Our target was the double-stranded RNA-binding domain of ribonuclease 3 from Pseudothermotoga lettingae. The site spanned two strands, the turn between them, and parts of the neighbouring helices and loops.

The target sequence: DYKTSLQEITQARYRKLPEYVLVNEKGPSHMKKFTVELRLSGKLIAVGEGPSIKEAEKEAARRAIEKLKG

The starting binder, an antibody Fv: VH: EVQLVESGGGLVQPGRSLRLSCTASGFTFSSYLMSWVRQAPGKGLEWVAEINAQKYNSHTEYAESVKGRFTISRDDSKSIVYLQMNSLRTEDTALYYCTRENRFFIPSNGVAINAMDVWGKGTTVTVSS VL: DIQMTQSPSSVSASVGDRVTITCRASQSITIDLNWYQQKPGKAPKLLIYAASNLHSGVPSRFSGSGSGTDFTLTISSLQPEDFASYFCQQDDVTTITFGGGTKVEME

Predicted starting complex, target first:
Amino acid sequence: DYKTSLQEITQARYRKLPEYVLVNEKGPSHMKKFTVELRLSGKLIAVGEGPSIKEAEKEAARRAIEKLKG
Amino acid sequence: EVQLVESGGGLVQPGRSLRLSCTASGFTFSSYLMSWVRQAPGKGLEWVAEINAQKYNSHTEYAESVKGRFTISRDDSKSIVYLQMNSLRTEDTALYYCTRENRFFIPSNGVAINAMDVWGKGTTVTVSS
Amino acid sequence: DIQMTQSPSSVSASVGDRVTITCRASQSITIDLNWYQQKPGKAPKLLIYAASNLHSGVPSRFSGSGSGTDFTLTISSLQPEDFASYFCQQDDVTTITFGGGTKVEME
Repeated sequence: DYKTSLQEITQARYRKLPEYVLVNEKGPSHMKKFTVELRLSGKLIAVGEGPSIKEAEKEAARRAIEKLKG
Repeated sequence: EVQLVESGGGLVQPGRSLRLSCTASGFTFSSYLMSWVRQAPGKGLEWVAEINAQKYNSHTEYAESVKGRFTISRDDSKSIVYLQMNSLRTEDTALYYCTRENRFFIPSNGVAINAMDVWGKGTTVTVSS
Repeated sequence: DIQMTQSPSSVSASVGDRVTITCRASQSITIDLNWYQQKPGKAPKLLIYAASNLHSGVPSRFSGSGSGTDFTLTISSLQPEDFASYFCQQDDVTTITFGGGTKVEME
């Protein structure tokens, strides 16, 4: 949902696709926290955290939409 | 000590070319996004171009006013950023600053902000017939 | 492109005065707004990032506020070294835009 919406925004505005990069994971195995960076052509836009890579990516996308749309 | 030192400015006629250099020291140059910003005499600041680190394919972006005429490049082995300026116009007359863009994180909301935290002293380009 | 409108273009003030400078974006930029100080004959220096965060070494008399479209830089008690030009700046991913600047001059 957020990832699809972000892709539509970045394609329309910049002709660029979001790139999600896992940069960290911490915590005990049953309570891992994943950290994902969201970049456009290598430029860092937002960071997301979550209990899974997918959730961290969604959070990064949500924050990026907030930044780009206001 | 973190430093950026620009060179290569001068007086040139319209239509001619000039190459600016910016030598960096005191930090891991290859890891940073670098930019050029110019300031016409008595005027404000205007961003010109940026080039990302090699790990991000040295991606470049240009202000519309210079696109097609200026080329930014970097040589990480020498810690130098270049600005090749072709087809110069009188409106390109300015003091040209080299800048480093850094990333700042706001922990409370996870937002990443880019800002120019290091500036050189600039090199003057005058385009006049 | 996002336009940044900065006001006033200049202000005459005395040491000790409270000085307020505003910057308005043509569309919301949330908090993606930086402030720079440029003293005469010198390069700009980063003052505030992300609307309200003081860069290392910046005196606490400087503060920034705002979000969305309206942003303010405040100098709570002007000092002699604060007579300078101030620029706001935003980053729209593929372009960077500065405000037109505000010159703070001695009255």

Every complex here was modelled, and every outcome was predicted from those models rather than measured. Binder residues carry H: for heavy or L: for light and are numbered sequentially along each chain; target residues have no prefix. Each mutant was made from, and compared with, the best design so far, the parent.

We begin in CDR-H2, with H:Ser58 to Gly. The serine had no lasting contact with the target. This mutant scored about level with the parent, which was retained. Glycine made no contact either, so the position probably mattered little.

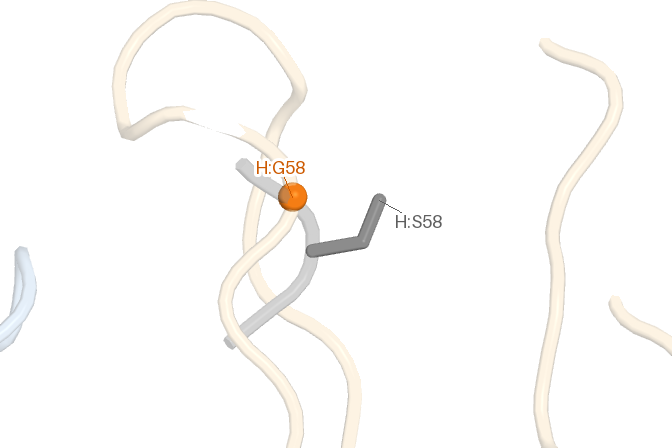
H:Ser58 to Gly, with the old side chain gray and the new orange; target residues, blue in these close-ups, are too distant to appear here. Each close-up shows one of several predicted models, with close polar atoms joined by dashes; the text counts only contacts that most of the models share.

Nearby, H:Tyr56 to Pro removed a ring that lay against Arg39 and Gly42 and hydrogen-bonded to the arginine. The result was roughly a tie, and tyrosine stayed. Proline kept none of those contacts, which suggested that they contributed less than their appearance implied.

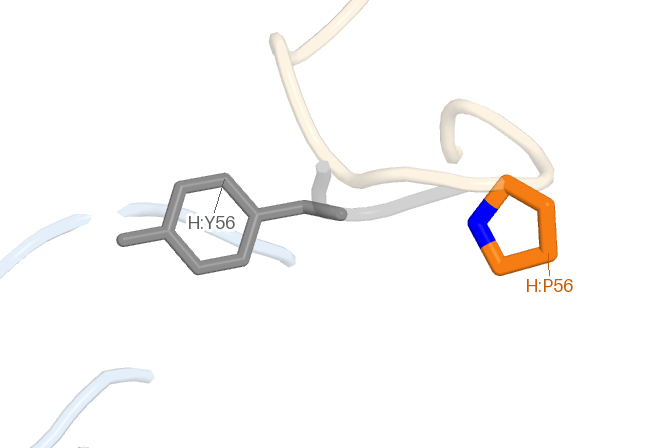
H:Tyr56 to Pro, with the old binder laid onto the new pose.

H:Glu50 to Trp, also in CDR-H2, replaced an acid that formed a salt bridge with Lys43. It scored below the parent, and the binder could not be placed reliably. A bulky neutral ring was presumably a poor substitute for a negative charge beside that lysine.

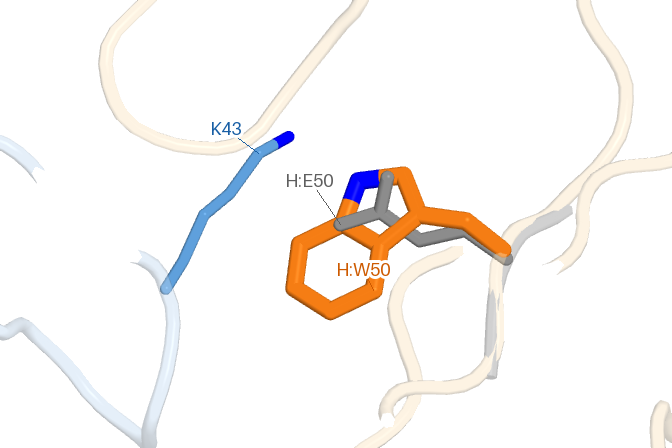
H:Glu50 to Trp beside Lys43, with the mutant laid onto the parent's pose.

Lys43 had another salt-bridge partner in CDR-L3, and L:Asp91 to Glu lengthened that acid by one methylene. This mutant scored far above the parent and took its place. The bridge persisted, while new packing appeared between H:Val111 and Arg63, L:Asp92 and Tyr14, and L:Val93 and Lys16. H:Asn109 lost a backbone hydrogen bond to Arg63. The extra reach may have let the surrounding loops settle more favourably.

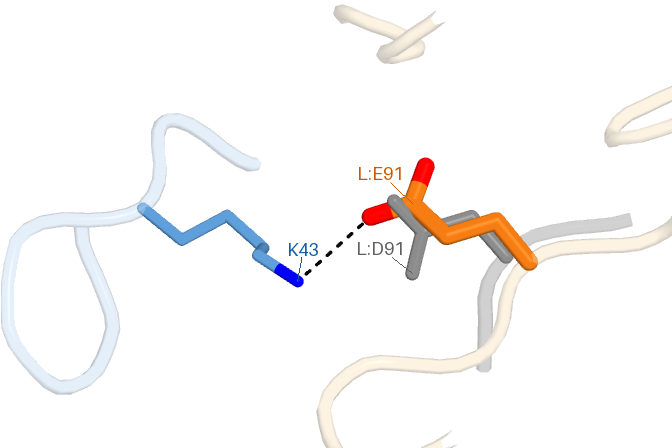
L:Asp91 to Glu, shown with Lys43.

In CDR-L1, L:Asp32 to Leu changed a residue that rested against Lys67 and paired with its charge. The mutant scored far below the parent. No dependable complex emerged, plausibly because leucine offered nothing polar to the lysine's charged tip.

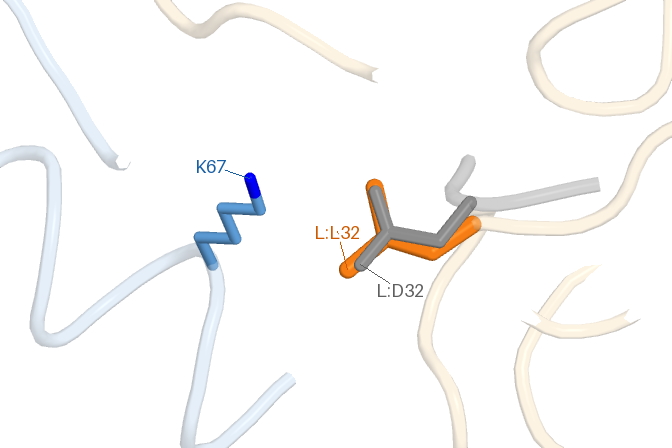
L:Asp32 to Leu, shown with Lys67.

The next mutant combined L:Asp32 to Asn, at that same salt bridge, with H:Asn109 to Phe, at a CDR-H3 position that only grazed Arg63. Together they scored above the parent, and both were carried forward. L:Asn32 still lay against Lys67 and hydrogen-bonded to its backbone, while L:Glu91 now bridged to Lys67 as well as Lys43. The phenylalanine remained at the fringe. Perhaps the glutamate took over the charge pairing while the amide held the backbone, but neither edit could be credited alone.

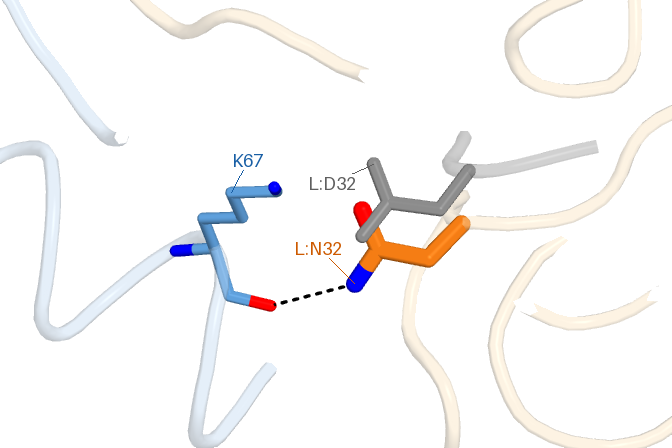
L:Asp32 to Asn, shown with Lys67.

H:Ala112 to Trp enlarged a CDR-H3 residue that sat against Leu44 and used its backbone to hydrogen-bond with Lys67 and the backbone of Ile45. It scored far below the parent, and the model found no convincing placement. With the two main chains so close, there was probably no room for an indole.

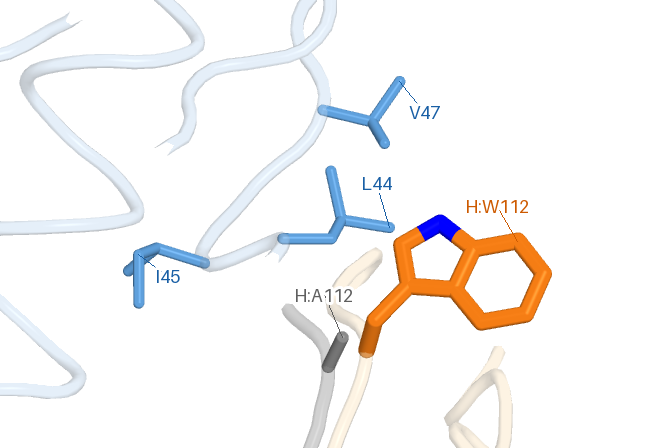
H:Ala112 to Trp among Leu44, Ile45 and Val47, laid onto the parent's pose.

Then L:Glu91 to Asp shortened the acid shared by Lys43 and Lys67. The parent scored far above this mutant. Aspartate reached only Lys43; L:Asn32 also let go of Lys67, and L:Val93 of Lys16. Since the charge was unchanged, length was the likely explanation.

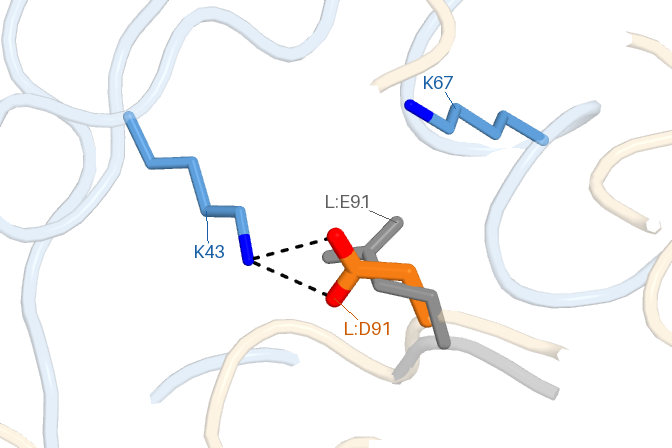
L:Glu91 to Asp, shown with Lys43 and Lys67.

Back in CDR-H2, H:Asn52 to Leu replaced an amide that hydrogen-bonded to the backbone of Ser41. This one scored below the parent. Leucine leaned on Gly42 and Lys43, and the like charges of H:Arg103 and Arg39 were no longer close. Apparently neither made up for losing a polar partner for the exposed backbone of the turn.

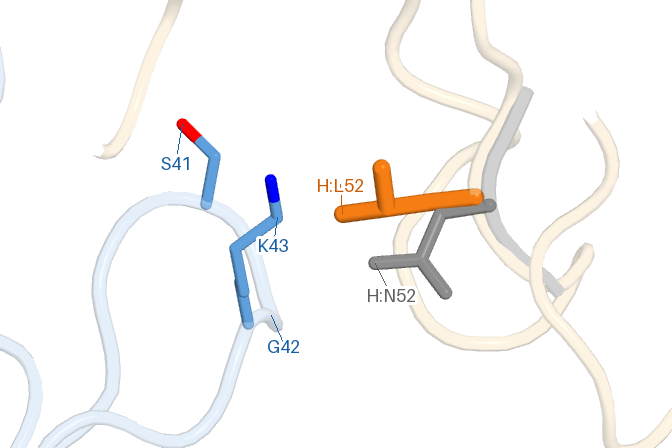
H:Asn52 to Leu beside Ser41, Gly42 and Lys43.

Two CDR-H3 edits came together next, H:Gly110 to Leu and H:Ala112 to Gly. The original glycine paired backbone to backbone with Val47, and the alanine did so with Ile45 while touching Leu44. The mutant scored far below the parent. The backbone bonds survived and the leucine met Arg63, but H:Gly112 lacked the Leu44 contact, and H:Val111 shifted from Arg63 to Ala46. Added bulk, the missing methyl group, or both could have unsettled the loop.

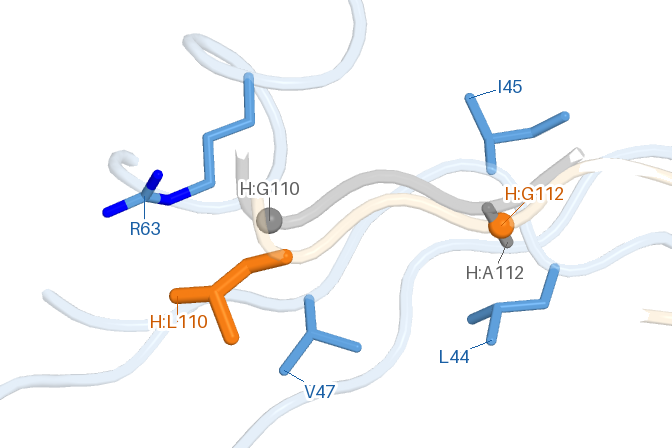
H:Gly110 to Leu and H:Ala112 to Gly, with Leu44, Ile45, Val47 and Arg63.

H:Phe109 to Leu exchanged the ring that skimmed Arg63 for a smaller, aliphatic side chain. Scoring above the parent, it became the new parent. Leucine also just brushed Arg63, so the contacts did not explain the gain.

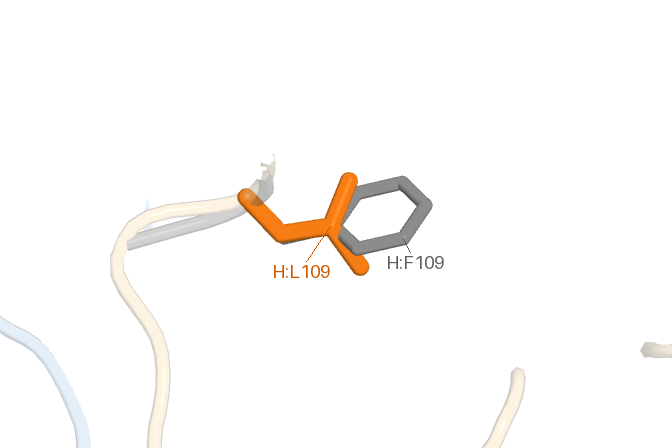
H:Phe109 to Leu, with no target residue near enough to draw.

In CDR-H1, H:Leu33 to Ile moved the branch point of a side chain lying against Lys43. The two designs scored about the same, and leucine was kept. Isoleucine made the same contact, so either hydrophobic shape seemed adequate.

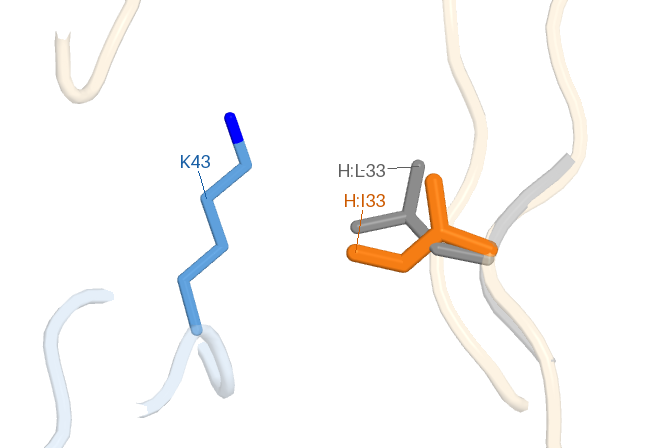
H:Leu33 to Ile, shown with Lys43.

H:Ile113 to Pro altered a CDR-H3 residue with only a glancing contact to Lys67. It scored far below the parent, with no trustworthy arrangement of the complex. Proline restricts the backbone and lacks an amide hydrogen, so it may have distorted the loop right beside H:Ala112.

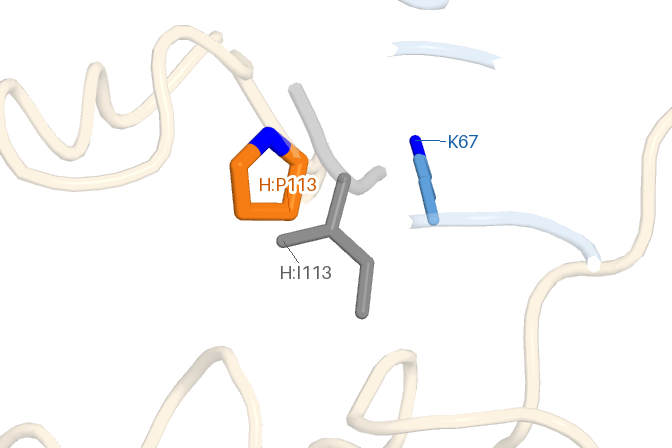
H:Ile113 to Pro, shown with Lys67.

Another mutant paired H:Ser108 to Pro with L:Glu91 to Asp. The serine had no consistent target partner, whereas the glutamate held Lys43 and Lys67. This combination scored far below the parent and could not be positioned with confidence. Shortening the acid had been costly alone and may have been enough here; the proline's share was unknown.

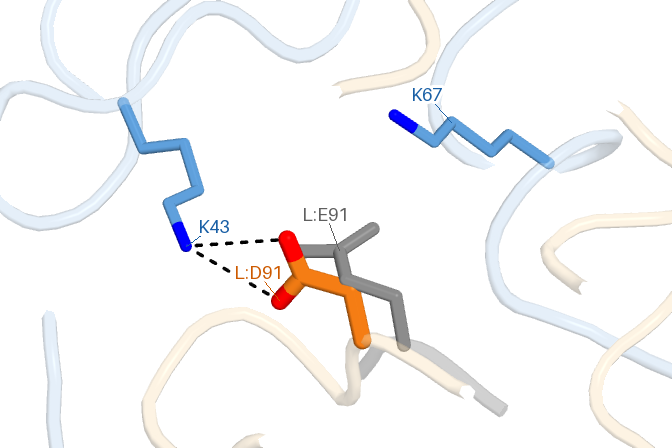
L:Glu91 to Asp in the double mutant, with Lys43 and Lys67.

L:Asn32 to Gly came with L:Val93 to Ile. The asparagine hydrogen-bonded to Lys67, and the valine nestled among Tyr14, Lys16 and Leu40. The pair scored far below the parent. Glycine lost hold of Lys67, while isoleucine traded Lys16 for Ile45. The bridge from L:Glu91 to Lys43 and the hydrogen bond from H:His59 to Lys16 also disappeared. Disruption around the lysines was a plausible cause, though either edit might have started it.

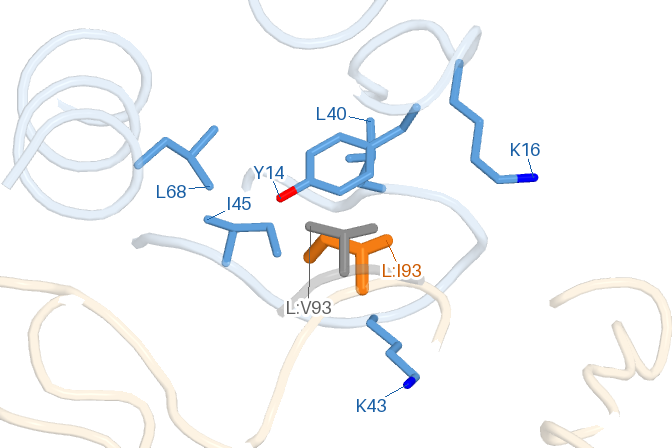
L:Val93 to Ile among Tyr14, Lys16, Leu40, Lys43, Ile45 and Leu68.

The best design overall therefore carried L:Asp91 to Glu, L:Asp32 to Asn and H:Asn109 to Leu, the last by way of phenylalanine. It scored far above the start, and its interface was predicted with confidence.

Its sequence: VH: EVQLVESGGGLVQPGRSLRLSCTASGFTFSSYLMSWVRQAPGKGLEWVAEINAQKYNSHTEYAESVKGRFTISRDDSKSIVYLQMNSLRTEDTALYYCTRENRFFIPSLGVAINAMDVWGKGTTVTVSS VL: DIQMTQSPSSVSASVGDRVTITCRASQSITINLNWYQQKPGKAPKLLIYAASNLHSGVPSRFSGSGSGTDFTLTISSLQPEDFASYFCQQEDVTTITFGGGTKVEME

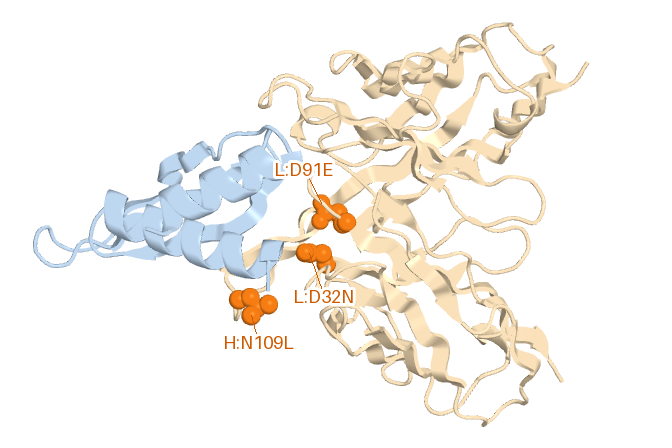
The whole final complex, with the target pale blue, the binder pale orange and the side chains that differ from the start as orange spheres.

So what did this target want from a binder? Above all, the predictions favoured well-placed partners for its lysines: an acid at H:50 for Lys43, a glutamate at L:91 long enough to reach both Lys43 and Lys67, and a polar side chain such as asparagine at L:32. They also favoured a CDR-H3 whose backbone paired with Ile45 and Val47, with glycine at H:110 and alanine at H:112, along with asparagine at H:52 for the turn. Leucine was preferred to phenylalanine at H:109, for unclear reasons, and the best model kept L:Val93 against Tyr14 and Leu40.

The edits tried at H:33, H:56 and H:58 made little difference. What the predictions argued against was shortening the shared acid, replacing the polar partners of the lysines or the turn with hydrophobic groups, and putting bulk at H:112 or proline at H:113, where the loop ran beside the target's strand.